Student: What surface of the target does this antibody Fv cover?

Tutor: A patch of helices, strand and loops on an eL8/eL30/eS12/Gadd45 domain-containing ribosomal protein from Acholeplasmataceae. The structures and binding changes we discuss all come from a computer model, and none is measured.

Student: Here is the target: MEKTSALQVLGLANRANELVLGYDPVLSSIQKNKVKLVLIASDASSKTKDTFSKKCFFYKIEMLVVFTSSELSQALGRKTKIVGIKDQGFGELIKKRIEVK

And the starting Fv: VH: QVQLQETGGGLVQPGGSMKISCVTSGFTFLPNYMSWVRQSPGKGLEWVAEITKGVDDVTTYYAPSVKGRFTVSRDDSQNMVYLQMNNLRAEDTGIYYCAQEDEEGYVFEYWGQGTTVTVSS VL: DIVLTQTPLTLPVSPGQRATISCRASQSLLWQGFNYLNWYQQKPGQPPKLLVHAVSKLHSGVPARFSGSGSGTDFTLTIHPVEPEDFATYYCQQNTQLPYTFGGGTKLEIK

Tutor: Numbering is sequential along each chain. Binder residues carry the label heavy or light, and the rest are the target's. Each mutant is built on the best design so far, the incumbent, and compared with it.

Student: What does light K57->R do?

Tutor: The modelled interface improves, and this mutant becomes the incumbent. Both residues form a salt bridge from CDR-L2 to D24, on a target helix. Arginine's broader charged group may suit that carboxylate better, though the contacts alone don't explain the gain.

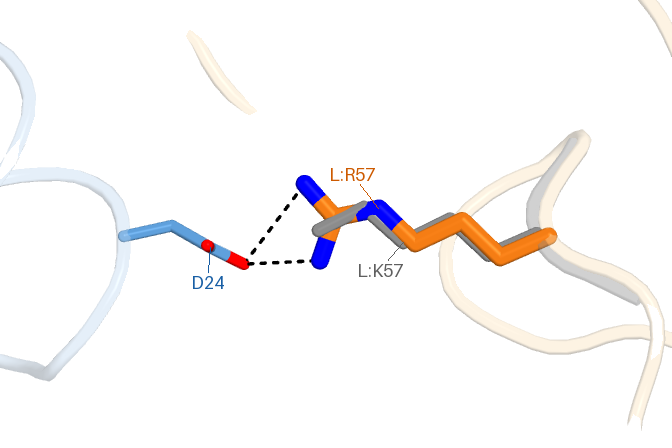
Light K57->R beside target D24, with the old side chain gray, the new one orange and target residues blue. Here and below, any dashes link polar atoms that lie close in one sampled model; some don't hold up in repeat predictions, and the text doesn't count them.

Student: And heavy E104->I, in CDR-H3?

Tutor: It is predicted to be harmful, so the glutamate stays. Isoleucine still rests against Y23, but neighboring heavy G105 loses its backbone hydrogen bond to K79. A branched, nonpolar residue may disturb how the loop sits.

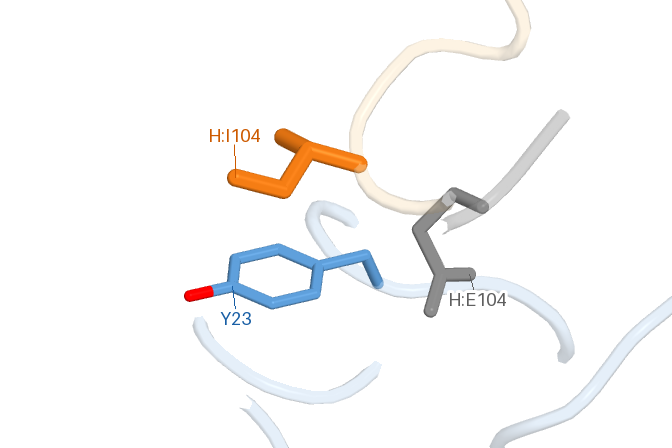
Heavy E104->I near target Y23, with the old binder laid onto the new pose.

Student: What about light R57->G?

Tutor: The modelled interaction gets weaker, and we keep arginine. Glycine makes no steady contact with the target, so the lost salt bridge to D24 is the likely cost.

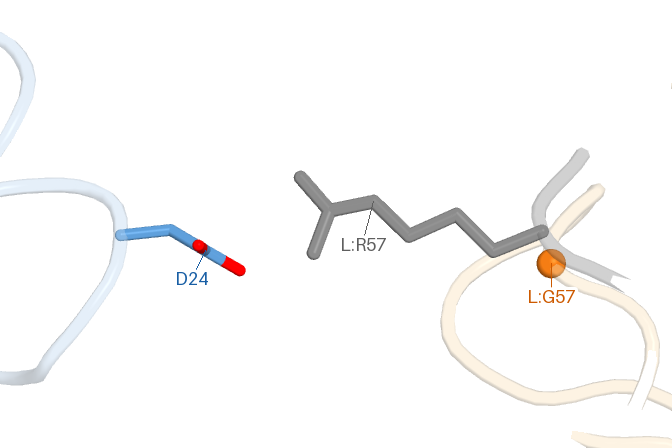
Light R57->G, shown with target D24.

Student: Suppose we combine heavy E104->D with light W31->F.

Tutor: The modelled interface improves, and both substitutions join the incumbent. The shorter acid still touches Y23, and the smaller ring, in CDR-L1, still lies against L21 and R78. Light Q32 gains a hydrogen bond to the backbone of L19, while heavy E103 loses its salt bridge to K81. Since the substitutions arrive together, neither can claim the credit.

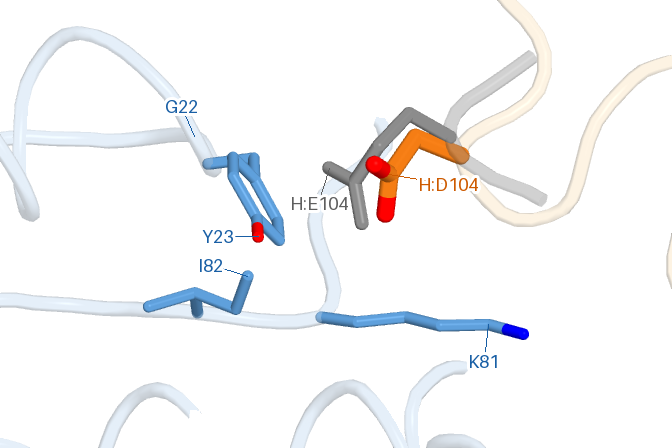
Heavy E104->D among target G22, Y23, K81 and I82.

Student: How does heavy Y106->F fare?

Tutor: The modelled interface deteriorates sharply, and tyrosine stays. Its CDR-H3 position supplies a hydrogen bond to the backbone of K79, and with phenylalanine the model cannot place the binder reliably. The missing hydroxyl may matter in this version of the loop.

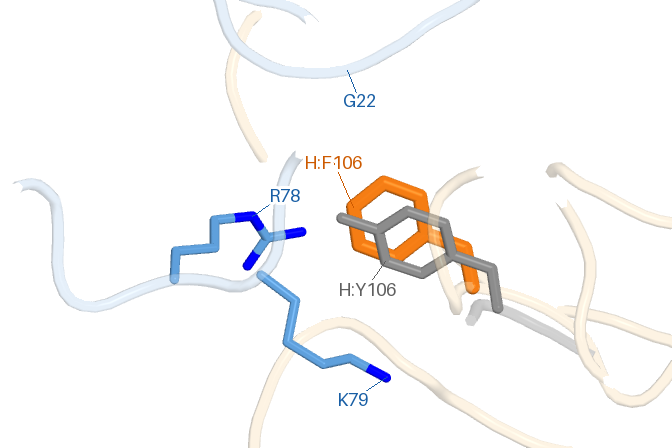
Heavy Y106->F near target G22, R78 and K79.

Student: And light F31->M?

Tutor: That is predicted to be very harmful, so the incumbent stands. Phenylalanine lies against L21 and R78, whereas methionine leaves the binding arrangement uncertain. Both tryptophan and phenylalanine make those contacts, which suggests that a flat ring fits better than a flexible chain.

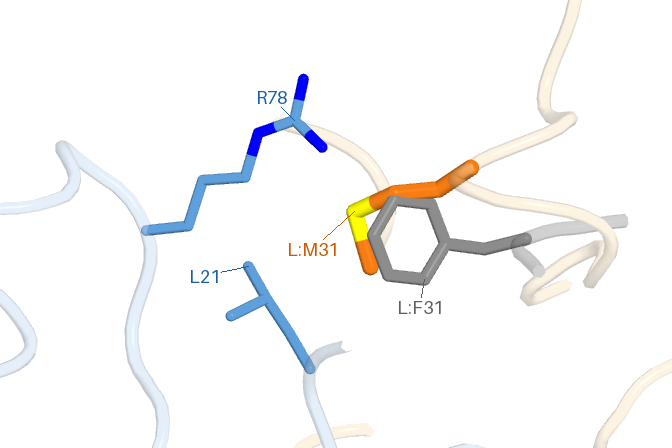
Light F31->M beside target L21 and R78.

Student: What happens with heavy D57->I, in CDR-H2?

Tutor: It is predicted to be harmless, but without a gain it isn't kept. Aspartate hydrogen-bonds to T68 and S70, while isoleucine holds only S70, through its own backbone. Elsewhere, heavy E103 regains its salt bridge to K81 and heavy Y33 loses touch with that lysine. The aspartate's bonds seem dispensable, or else these changes offset each other.

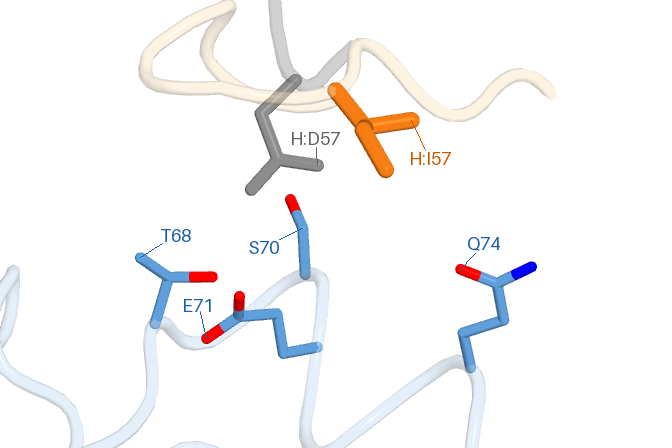
Heavy D57->I with target T68, S70, E71 and Q74.

Student: What does light Q32->K do?

Tutor: The modelled interaction gets much weaker, and glutamine stays. From CDR-L1, its amide hydrogen-bonds to the backbone of strand residues L19 and L21, and it nestles against V20 and P25. Lysine touches N14 instead, and the binder shifts. Heavy E103 trades some contacts for others, while light F34 loses contact with D24 and heavy E50 no longer presses against K79. An amide can both donate and accept hydrogen bonds, whereas lysine's charged tip only donates, which may explain the poor match.

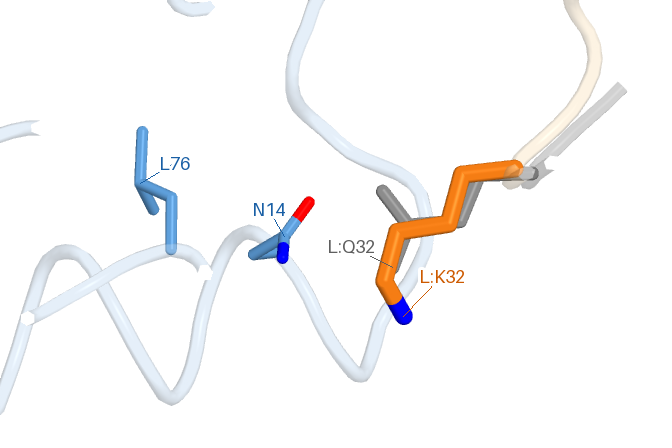
Light Q32->K with target N14 and L76, the old binder laid onto the new pose.

Student: And heavy Y33->W, in CDR-H1?

Tutor: The modelled interface is essentially unchanged, so we keep tyrosine. Tryptophan preserves the contacts with K79 and K81 and also reaches S69 and T80. There seems to be room for a larger ring, but no reward for it.

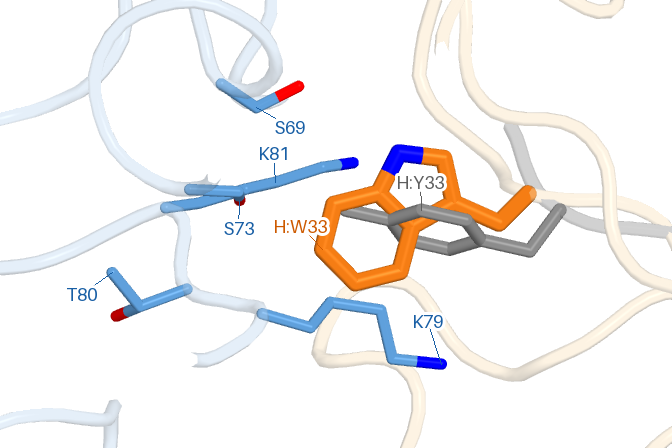
Heavy Y33->W among target S69, S73, K79, T80 and K81.

Student: What about light F34->M?

Tutor: The modelled interface deteriorates badly, and the incumbent stands. This CDR-L1 phenylalanine covers D24, P25 and S28 on a helix, and the mutant yields no trustworthy placement. Aromatic rings stack well against proline, and methionine probably replaces that broad face poorly.

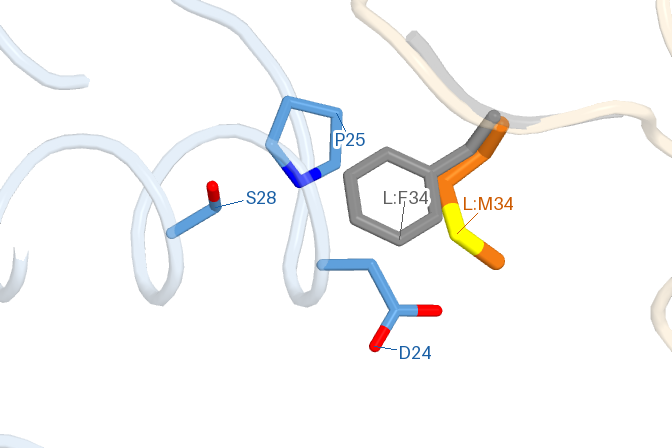
Light F34->M by target D24, P25 and S28, with the mutant laid onto the earlier design's pose.

Student: How about heavy G105->H?

Tutor: The modelled interaction gets much stronger, making this the incumbent. Glycine offers a backbone hydrogen bond to K79, and histidine instead sets a ring against Y23. Its neighbors adjust too: heavy D104 gains a hydrogen bond to T48, heavy Y106 settles against K79, and heavy E103 swaps a backbone hydrogen bond to K81 for a salt bridge. The benefit plausibly comes from both the ring and the rearranged CDR-H3.

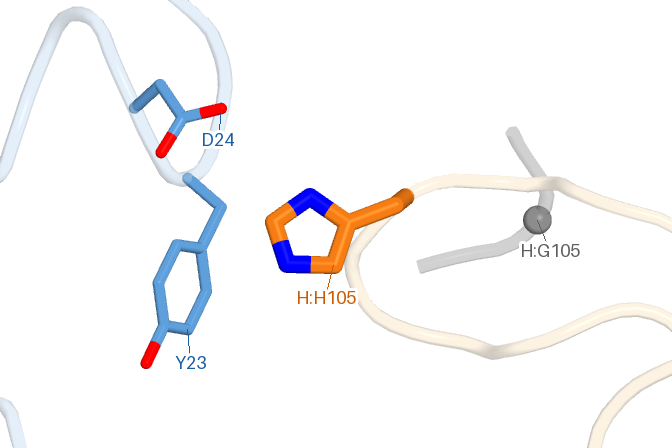
Heavy G105->H near target Y23 and D24, with the old binder laid onto the new pose.

Student: And light T96->N, in CDR-L3?

Tutor: It is predicted to be helpful, and we carry it forward. Threonine hydrogen-bonds to R78 through its backbone. Asparagine keeps that bond and adds a side-chain one, probably because its amide reaches farther than threonine's hydroxyl.

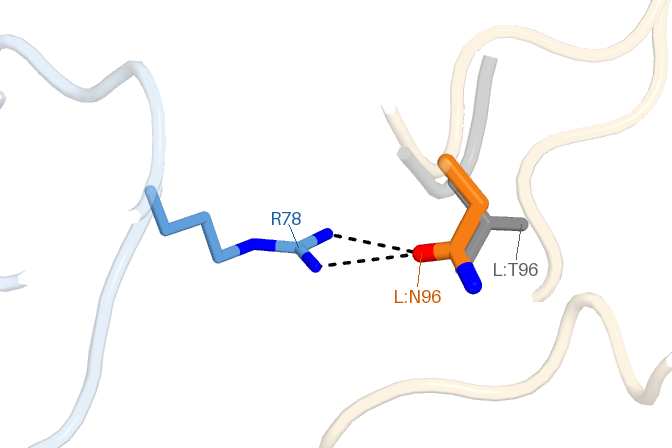
Light T96->N beside target R78.

Student: What does light Y36->A do?

Tutor: The modelled interface deteriorates, so tyrosine stays. It only grazes L21, P25 and R78, and alanine has no steady contact, although heavy H105 gains a hydrogen bond to D24. Such faint contacts hardly explain the loss, but the ring may also brace CDR-L1.

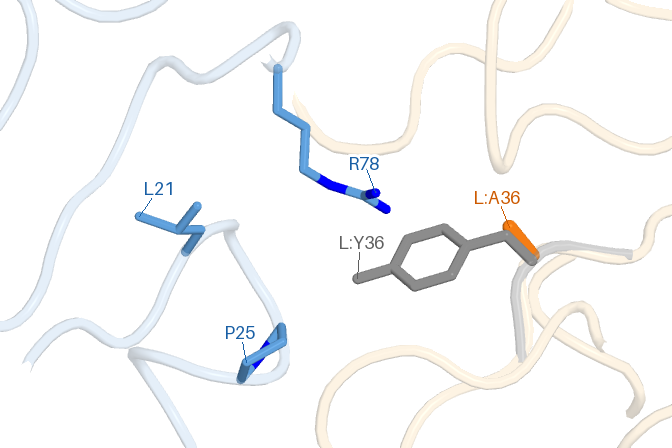
Light Y36->A with target L21, P25 and R78.

Student: What does heavy Y106->F do on the present incumbent?

Tutor: This time it is predicted to be harmless, though with no gain it isn't adopted. Tyrosine now leans on K79 without the earlier hydrogen bond. Phenylalanine does likewise and also touches T80, while heavy E103 comes to rest against K81. The hydroxyl seems to have become expendable since the loop rearranged, so a substitution's effect can depend on its neighbors.

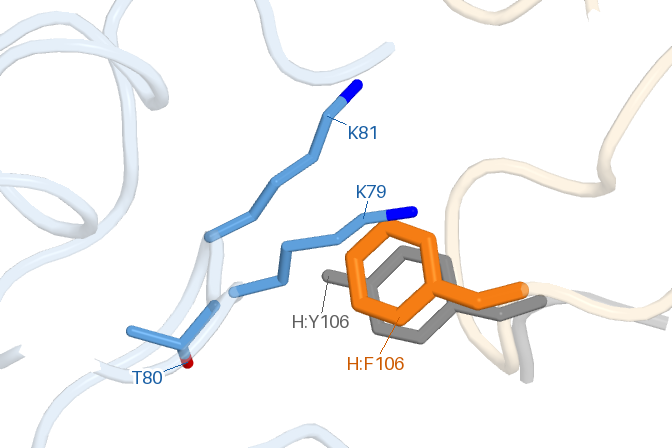
Heavy Y106->F near target K79, T80 and K81.

Student: And heavy D104->S together with light F34->M?

Tutor: The modelled interaction gets far weaker, and neither is kept. Serine still touches Y23 but loses the aspartate's contact and hydrogen bond with T48. Methionine holds D24 and P25 but misses S28. Heavy H105 also leaves Y23 and hydrogen-bonds to D24. The methionine alone was very harmful in an earlier prediction, so we can't tell what the serine costs.

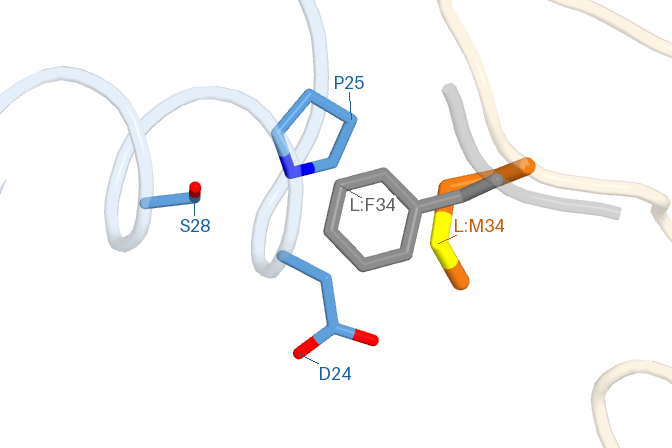
Light F34->M beside target D24, P25 and S28.

Student: What about light R57->L?

Tutor: It is predicted to be harmful, and arginine stays. Like glycine, leucine loses the salt bridge to D24 and finds no lasting contact. Bulk apparently cannot stand in for a long, positively charged side chain.

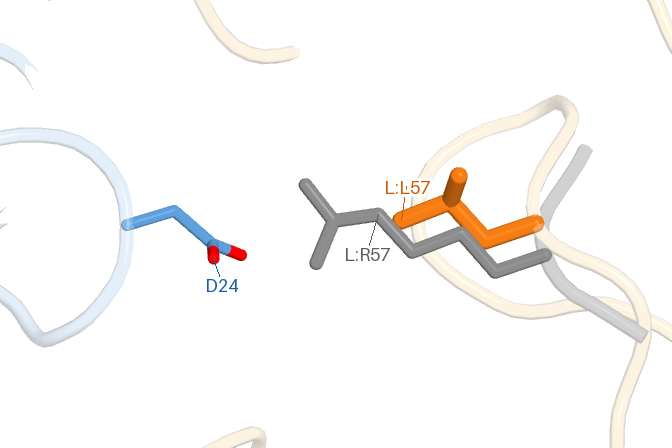
Light R57->L, shown with target D24.

Student: Which design is best overall?

Tutor: The one carrying heavy E104->D and G105->H with light W31->F, K57->R and T96->N. Its modelled interface is much better than the starting one, and is predicted with confidence.

Its sequence is: VH: QVQLQETGGGLVQPGGSMKISCVTSGFTFLPNYMSWVRQSPGKGLEWVAEITKGVDDVTTYYAPSVKGRFTVSRDDSQNMVYLQMNNLRAEDTGIYYCAQEDEDHYVFEYWGQGTTVTVSS VL: DIVLTQTPLTLPVSPGQRATISCRASQSLLFQGFNYLNWYQQKPGQPPKLLVHAVSRLHSGVPARFSGSGSGTDFTLTIHPVEPEDFATYYCQQNNQLPYTFGGGTKLEIK

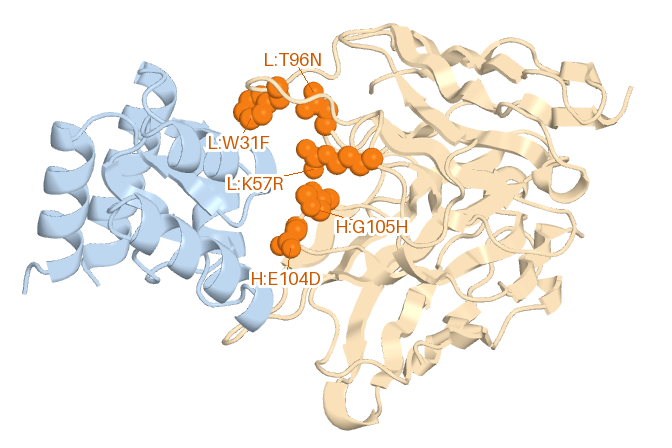
The final complex, with the target pale blue, the binder pale orange and side chains that differ from the start as orange spheres.

Student: So what does this target want from a binder?

Tutor: The predictions favor aromatic rings at light 31, against L21 and R78, and at light 34, over P25, with tyrosine retained at light 36. They favor amides at light 32, for the strand backbone, and at light 96, for R78. D24 calls for a positive partner at light 57, preferably arginine.

In CDR-H3, they favor histidine at heavy 105 against Y23, and the best design has aspartate at heavy 104 reaching T48. Heavy E50 and E101 pair with K79, and heavy E103 with K81, though no mutant tests those acids directly. Heavy 33 and 57 tolerate the alternatives tried, while heavy 106 can spare its hydroxyl only in the later design.

They argue against methionine in place of the light 31 and 34 rings, lysine at light 32, alanine at light 36, an uncharged residue at light 57 and isoleucine at heavy 104.